Mutating a helical minibinder against a blue-light sensor

The target is the FAD-dependent sensor of blue light from Bosea sp. 124, possibly a single domain of that protein.

Target sequence: METVEIQRLVYASTFNLGRIDSAPVALRDILSASRRNNSRDGITGYLIFDGETFLQILEGPKAAVEATAARIEADKRHRAMSVLGFRPSSDRLFPNWSMAGYLRSPTHQEVFARHGFAGKIDRSTLSEHRVVSMAVELSNVAV

Starting binder sequence: SEAERLLAEVVRYANLLFKAMQEANPNPTEEQRRRVERVERKLDELLAEFRAAVARERREARRRQ

The predicted pose of the binder on its target:
């Protein structure tokens, strides 16, 4: 049976919700809404957040991923969205998770360093491959 | 500070929630579902405590001016 190809979108954006001490609450709301919406729309993915920069991977039907990207771009809680990759794939990297992720913390900093993010995420050096590789490794760490 | 300590706990529990959701398969067992709910509830409690601590620290800072 022939399967329909999925689309994978990889993007970066900057969290835009005022004070940094309010960011965890807003992030919690974003994660809850994303879980519900992605489950409904057949989207899976992975989110990395370092306190300022979102790195996100979304996988699913092309129309659904495009609609979700448009909602994200319009969402005032972040800005400066940069698409790092948007391409078809035959396989999902995160097939069972409507939204998985990792919030950067003092633990597992070595994973970030291995993928070129030893300090603050420098958006000028981002690439689709580096973000995907880091997400896959982070998805396997013990917490 | 209390707010900083609570923020560290919020981050830790957010990562625990992500892991609990990852370990649940596409059809989670009742046990897996309950664990996700328990971690989620603890995270929300920590967020409320964090918000309260930030508010207290802002009030204290204003009084010192």
């Amino acid at each position: 049976m022939e399967t329909v190809e999925i689309q994978r979108l990889v993007y970066a954006s900057t969290f835009n919700l005022g004070r940094i001490d309010s960011a965890p609450v807003a992030l919690r709301d974003i994660l809850s809404a994303s879980r519900r919406n992605n489950s409904r729309d057949g989207i899976t993915g992975y989110l990395i957040f370092d306190g300022e920069t979102f790195l996100q991977i979304l996988e699913g039907p092309k129309a659904a991923v495009e609609a979700t990207a448009a909602r994200i771009e319009a969402d005032k809680r972040h800005r400066a969205m940069s698409v790092l990759g948007f391409r078809p794939s035959s396989d999902r990297l995160f097939p069972n998770w409507s939204m998985a992720g990792y919030l950067r913390s003092p633990t597992h900093q070595e994973v970030f360093a291995r993928h070129g993010f030893a300090g603050k995420i420098d958006r000028s050096t981002l690439s689709e491959h580096r973000v995907v590789s880091m997400a896959v490794e982070l998805s396997n760490v013990a917490v | 500070s209390e707010a900083e300590r609570l923020l560290a706990e919020v981050v830790r529990y957010a990562n625990l929630l992500f892991k609990a959701m990852q370990e649940a398969n596409p059809n989670p067992t009742e046990e897996q579902r309950r664990r996700v709910e328990r971690v989620e509830r603890k995270l929300d409690e920590l967020l409320a405590e964090f918000r309260a601590a930030v508010a207290r620290e802002r009030r204290e800072a204003r009084r010192r001016q």

All structures here are predicted, and every verdict on binding comes from scoring their interfaces, not from measurement.

1. The first round makes M21Y in the binder's first helix, where the methionine rests against the target's Arg35. The mutation is predicted to be tolerated, with no real gain, and the starting design remains the baseline. The tyrosine lies against the same arginine, while the binder's Gln22 loses its hydrogen bonds and its Glu40 loses a salt bridge to Arg35. Either bulky side chain appears able to cover this spot.

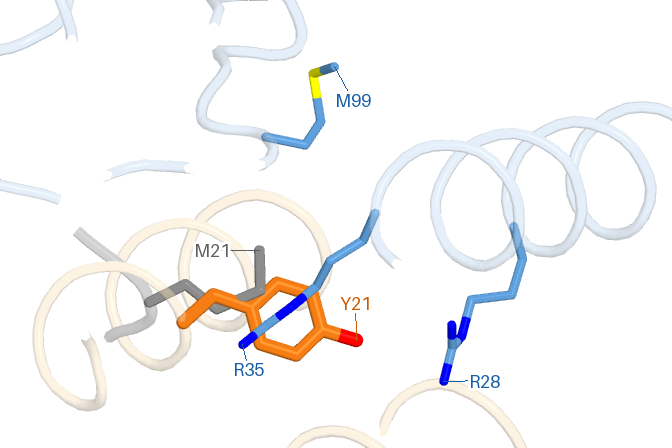
M21Y is shown with the old side chain in gray, the new one in orange, and target residues Arg28, Arg35 and Met99 in blue. These views use one predicted model apiece and draw its polar contacts as dashes; only those that persist from model to model count as bonds in the text.

2. M21Y returns alongside N25G and R51Q. The binder's Met21 contacts target Arg35, its Asn25 has no consistent partner, and its Arg51, in the second helix, lies on target Val25. The combination is superior by the score and becomes the baseline. Tyr21 now also reaches target Met99, as does the binder's Phe18; Gly25 grazes target Asn96, and Gln51 stays on Val25. Since M21Y alone made no difference, the gain probably needs at least one of its companions.

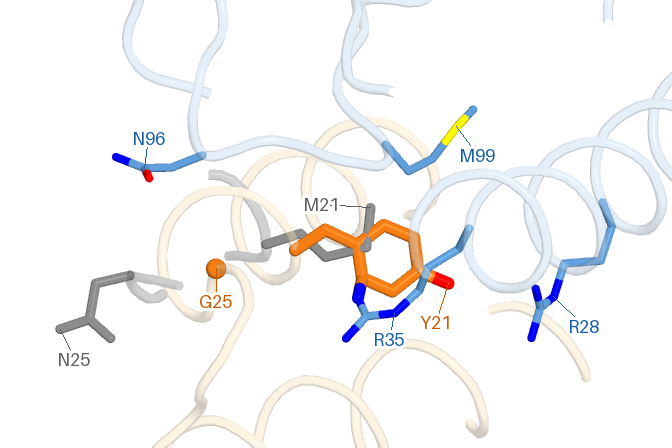
M21Y and N25G appear with target Arg28, Arg35, Asn96 and Met99.

3. V11A, L17I and K19I all fall in the first helix. Val11 only brushes target residues Leu103 to Ser105, and Leu17 brushes target Arg28, whereas Lys19 hydrogen-bonds to the target backbone at Ser139 and Val141 and lies against Val143. The set is predicted to be severely damaging. No reliable binding mode emerges, so new contacts cannot be read. K19I is a plausible cause, because isoleucine cannot donate the lysine's hydrogen bonds, but it is not tested alone.

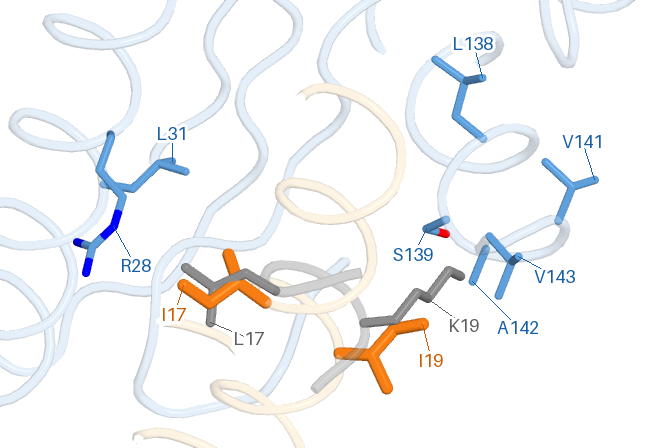
K19I and L17I are drawn with target residues including Arg28, Leu31, Ser139, Val141 and Val143.

4. N15Y replaces an asparagine that sits against the target's Tyr102, Leu103 and Val143 and hydrogen-bonds to the backbone of Leu103. By the score, the variant is far inferior to the baseline. The binder can no longer be placed with confidence, and here a single mutation is responsible. A small amide seems suited to meeting the backbone of this target strand, where a large ring probably can neither fit nor reproduce the bond.

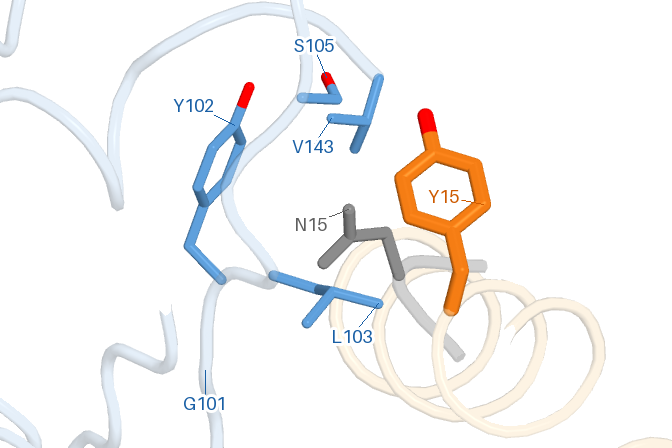
N15Y is shown beside target Gly101, Tyr102, Leu103, Ser105 and Val143.

5. This round combines Q22R, E49L and F50W. The binder's Gln22 contacts target Trp97 and Ala100, Glu49 has no regular contact, and Phe50 covers target Asp21 and Pro24. Together the mutations are predicted to be strongly damaging. Arg22 stays on Trp97 and bonds to the backbone of target Ser139, but the binder's Lys19 loses its own bond there, and its Asn15 and Leu16 leave target Val143. Trp50 covers target Ser22, Pro24 and Val25, while Leu49 remains uninvolved. The long, charged arginine may be displacing the nearby lysine.

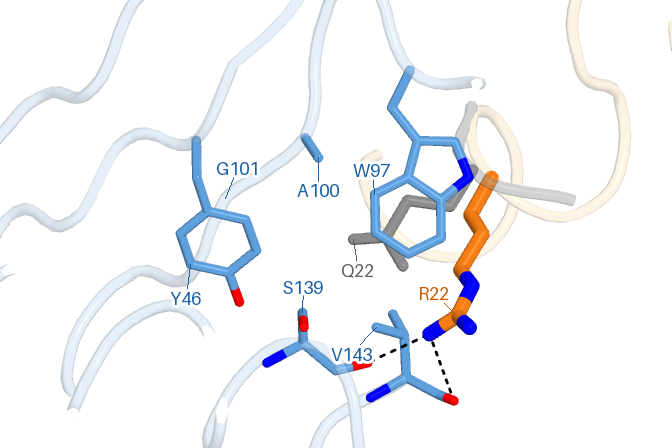
Q22R appears with target residues including Trp97, Ala100, Ser139 and Val143.

6. V54Q alters a second-helix valine that leans on the target's Asp21. The score is essentially unchanged, and the baseline stands. The glutamine hydrogen-bonds to the backbone of Asp21, apparently an even trade for the valine's packing at this end of the interface.

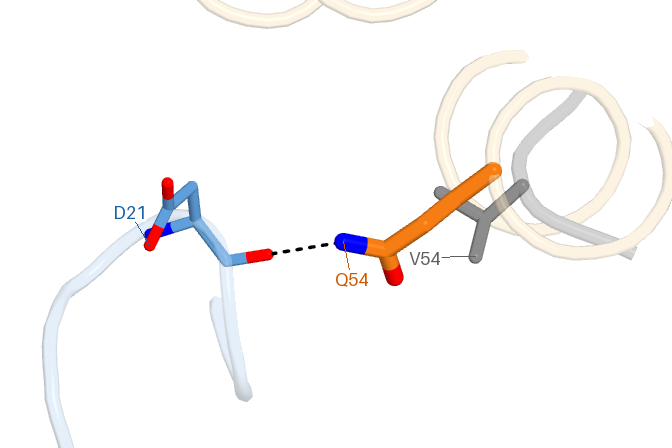
V54Q is drawn next to target Asp21.

7. D44L substitutes the binder aspartate that forms a salt bridge with the target's Arg28. This mutation is predicted to be highly damaging. Leucine still touches the arginine but cannot balance its charge. In the first helix, Val11 gains target Leu103, but Leu7, Ala14 and Phe18 lose target Pro24, Leu103 and Tyr102, respectively. The charge pair therefore seems to help seat both helices.

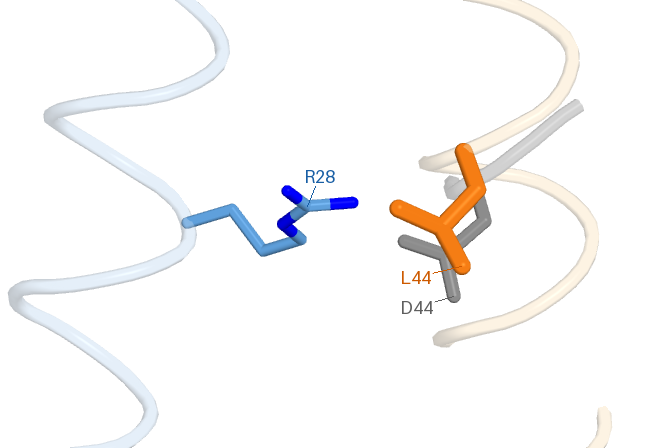
D44L is shown with target Arg28.

8. N15A, P26L and L47E are introduced together. Asn15 holds the target strand at Leu103, Pro26 rests on target Asn96, and Leu47 nestles among target Pro24, Val25 and Arg28. The result is far inferior by the score, and the prediction settles on no dependable arrangement. Alanine cannot make the asparagine's side-chain hydrogen bond, and glutamate brings charge to a largely nonpolar patch. Either could explain the decline, and P26L cannot be excluded.

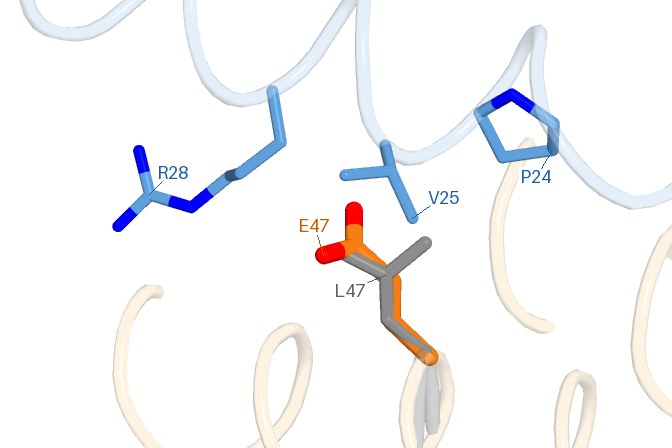
L47E, overlaid on the earlier design's pose, appears with target Pro24, Val25 and Arg28.

9. Next come A14I, P26D and F50W. The binder's Ala14 touches target Leu103, Pro26 touches target Asn96, and Phe50 lies over target Asp21 and Pro24. The trio is predicted to be advantageous and is carried forward as the baseline. Ile14 spans the target's Pro24, Leu27 and Leu103, plausibly filling a hydrophobic space that alanine left open. Asp26 stays by Asn96 and adds a hydrogen bond to target Ser98, while Trp50 covers Pro24 and target Ser22. No mutation can be credited individually, although F50W is evidently compatible with a good score despite round 5.

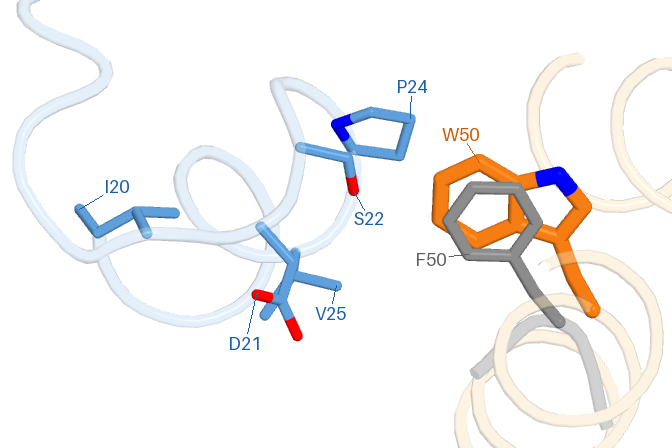
F50W is drawn with target Ile20, Asp21, Ser22, Pro24 and Val25.

10. W50Y, Q51M and E57D modify the second helix, where Trp50 covers target Ser22 and Pro24, Gln51 contacts target Val25, and Glu57 has no lasting partner. The changes are predicted to be tolerated, without displacing the baseline. Tyr50 only skims Pro24, Met51 keeps Val25, and Asp57 stays unengaged. Unless opposing effects cancel, the tryptophan's broader coverage matters little, and position 51 accepts polar and nonpolar side chains alike.

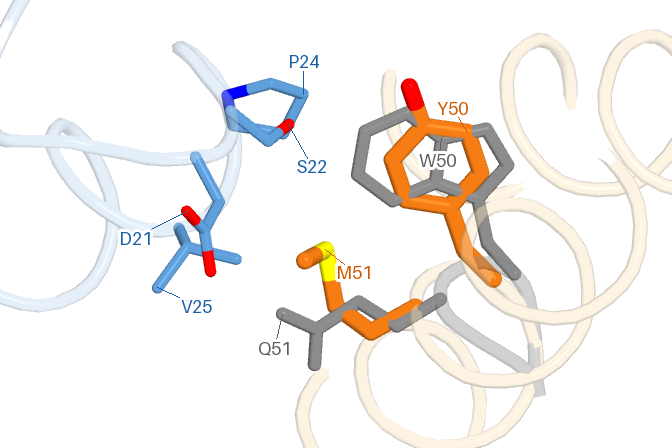
W50Y and Q51M are shown with target Asp21, Ser22, Pro24 and Val25.

11. This round joins N15A, Y21I and L47Y. Asn15 bonds to the target's Leu103 backbone, Tyr21 lies on target Arg35 and Met99, and Leu47 contacts target Pro24, Val25 and Arg28. The score ranks the variant far inferior. The binder shifts: Ala15 scarcely reaches Leu103, Ile21 exchanges Met99 for target Leu31, and Tyr47 retains only Val25. New hydrogen bonds from the binder's Gln22 to target Tyr46 and Leu138 do not compensate. Loss of the Asn15 amide is again a suspect, though the poorer fit at position 47 may contribute.

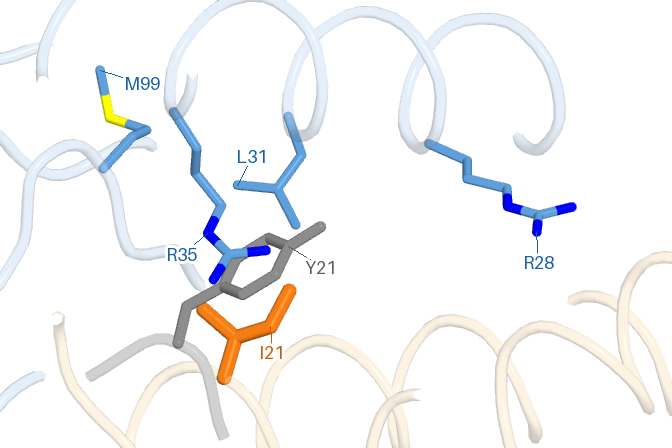
Y21I appears with target Arg28, Leu31, Arg35 and Met99.

12. I14L, K19H and A24Q change the first helix. Ile14 bridges target Pro24, Leu27 and Leu103, Lys19 bonds to the target backbone at Ser139 and Val141, and Ala24 lightly touches target Arg35. Heavy damage to binding is predicted. Leu14 keeps only Leu103, His19 rests on target Val143 without the lysine's hydrogen bonds, and Gln24 remains peripheral. Side-chain shape at position 14 and reach at position 19 may both matter, but their effects cannot be separated.

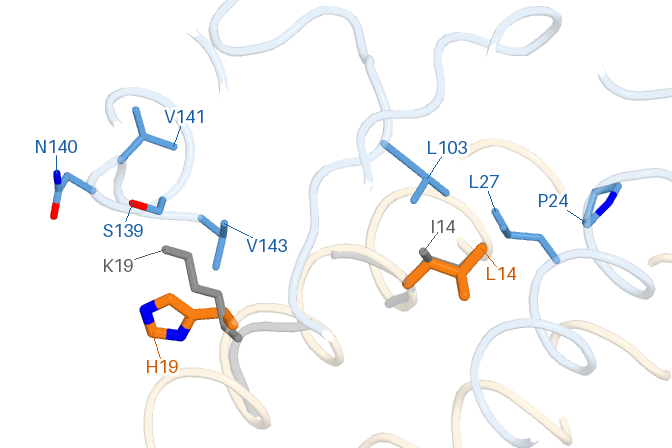
I14L and K19H are drawn with target residues including Pro24, Leu27, Leu103, Ser139 and Val141.

13. R62A shortens a residue near the binder's C-terminus that has no sustained contact with the target. The variant is neither superior nor inferior by the score, so the baseline is kept. The alanine is equally detached. The binder's Phe18 loses target Met99, which suggests that this particular contact is dispensable.

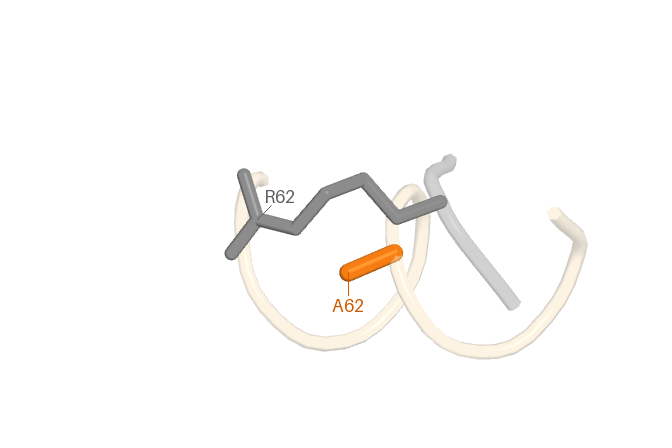
R62A is shown with no target residue near enough to draw.

14. L17N, Q22R and E40K are made at once. Leu17 grazes target Arg28 and Leu31, Gln22 lies on target Trp97 and bonds to the Ser139 backbone, and Glu40 grazes target Arg28 and Arg35. The combination is predicted to be very damaging. Asn17 hydrogen-bonds to Arg35 and Arg22 bonds through its backbone to Trp97, but Lys40 finds no partner and the binder's Lys19 loses its hydrogen bonds. As in round 5, Q22R accompanies a disturbed Lys19. Repulsion between Lys40 and the target arginines may add to the cost.

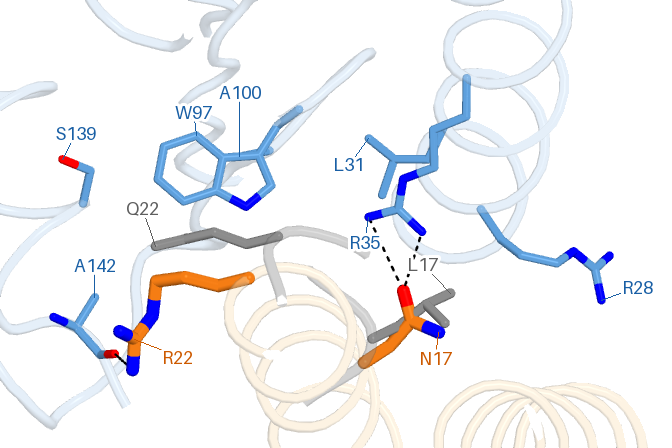
Q22R and L17N appear with target residues including Arg28, Leu31, Arg35, Trp97 and Ser139.

15. K19Y, V36A and D44N affect both helices. Lys19 bonds to target Ser139 and Val141, Val36 just reaches target Arg35, and Asp44 pairs with target Arg28. This design is far inferior by the score. Tyr19 lies on target Ala142 and Val143 without those backbone bonds, Ala36 loses contact, and Asn44 offers Arg28 only an uncharged hydrogen bond. Either polar loss could be responsible, consistent with the earlier substitutions at positions 19 and 44.

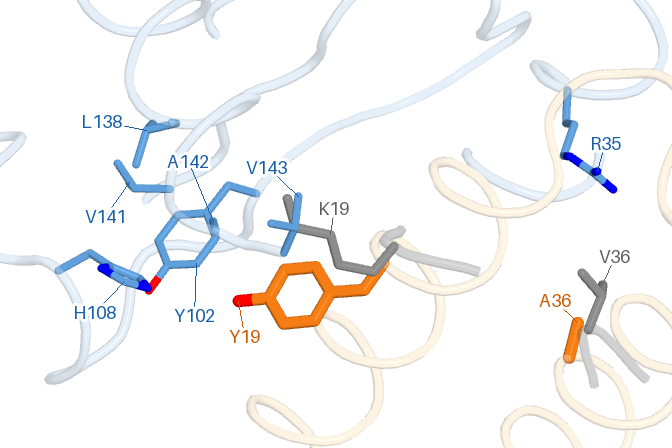
K19Y and V36A are drawn with target residues including Arg35, Val141, Ala142 and Val143.

16. Q32N trims a second-helix glutamine that makes no persistent target contact. The mutation is predicted to be advantageous and enters the baseline. Asn32 also stays clear of the target, but the binder's Asp26 gives up its bond to target Ser98, bonding instead to Asn96 and Trp97 and resting against the latter. Any benefit is presumably indirect, since the contacts do not show how position 32 causes it.

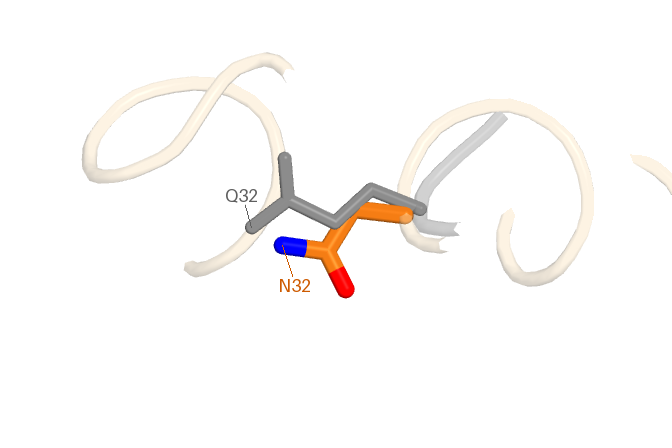
Q32N is shown with no target residue within drawing range.

The best design overall is that of round 16, which carries A14I, M21Y, N25G, P26D, Q32N, F50W and R51Q. It is far superior to the starting design by the score, and its interface is predicted with confidence.

Final binder sequence: SEAERLLAEVVRYINLLFKAYQEAGDNPTEENRRRVERVERKLDELLAEWQAAVARERREARRRQ

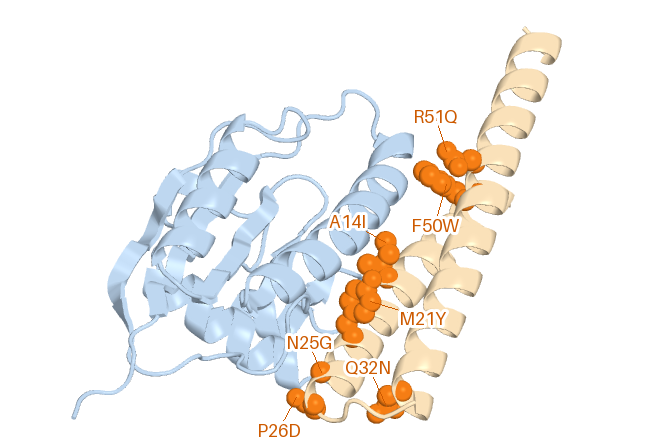
The final complex has the target in pale blue, the binder in pale orange, and side chains that differ from the start as orange spheres.

For this target, the predictions most clearly favor a small amide at binder position 15, bonding to the backbone of target Leu103, and a negative charge at position 44, facing target Arg28. Single mutations support both. Lysine at binder position 19, reaching the target backbone at Ser139 and Val141, also appears important, although it is only ever replaced in combination.

Around these polar anchors, the favored binder has Ile14 on target Leu27 and Leu103, Phe18 against target Leu31 and Met99 to Tyr102, and Leu47 among target Pro24, Val25 and Arg28. Phe18 is never mutated, so its role is inferred from contacts alone. The binder's Tyr21 covers target Arg35 and Met99, while its Gln22 and Asp26 supply hydrogen bonds around target Trp97. Binder positions 50, 51, 54, 57 and 62 appear more permissive, with only aromatic residues examined at 50.

The predictions argue against tyrosine at binder position 15 and leucine at 44. With less certainty, they disfavor alanine at 15, replacing Lys19, neutral asparagine at 44, positive charge at 22 or 40, and glutamate or tyrosine at 47.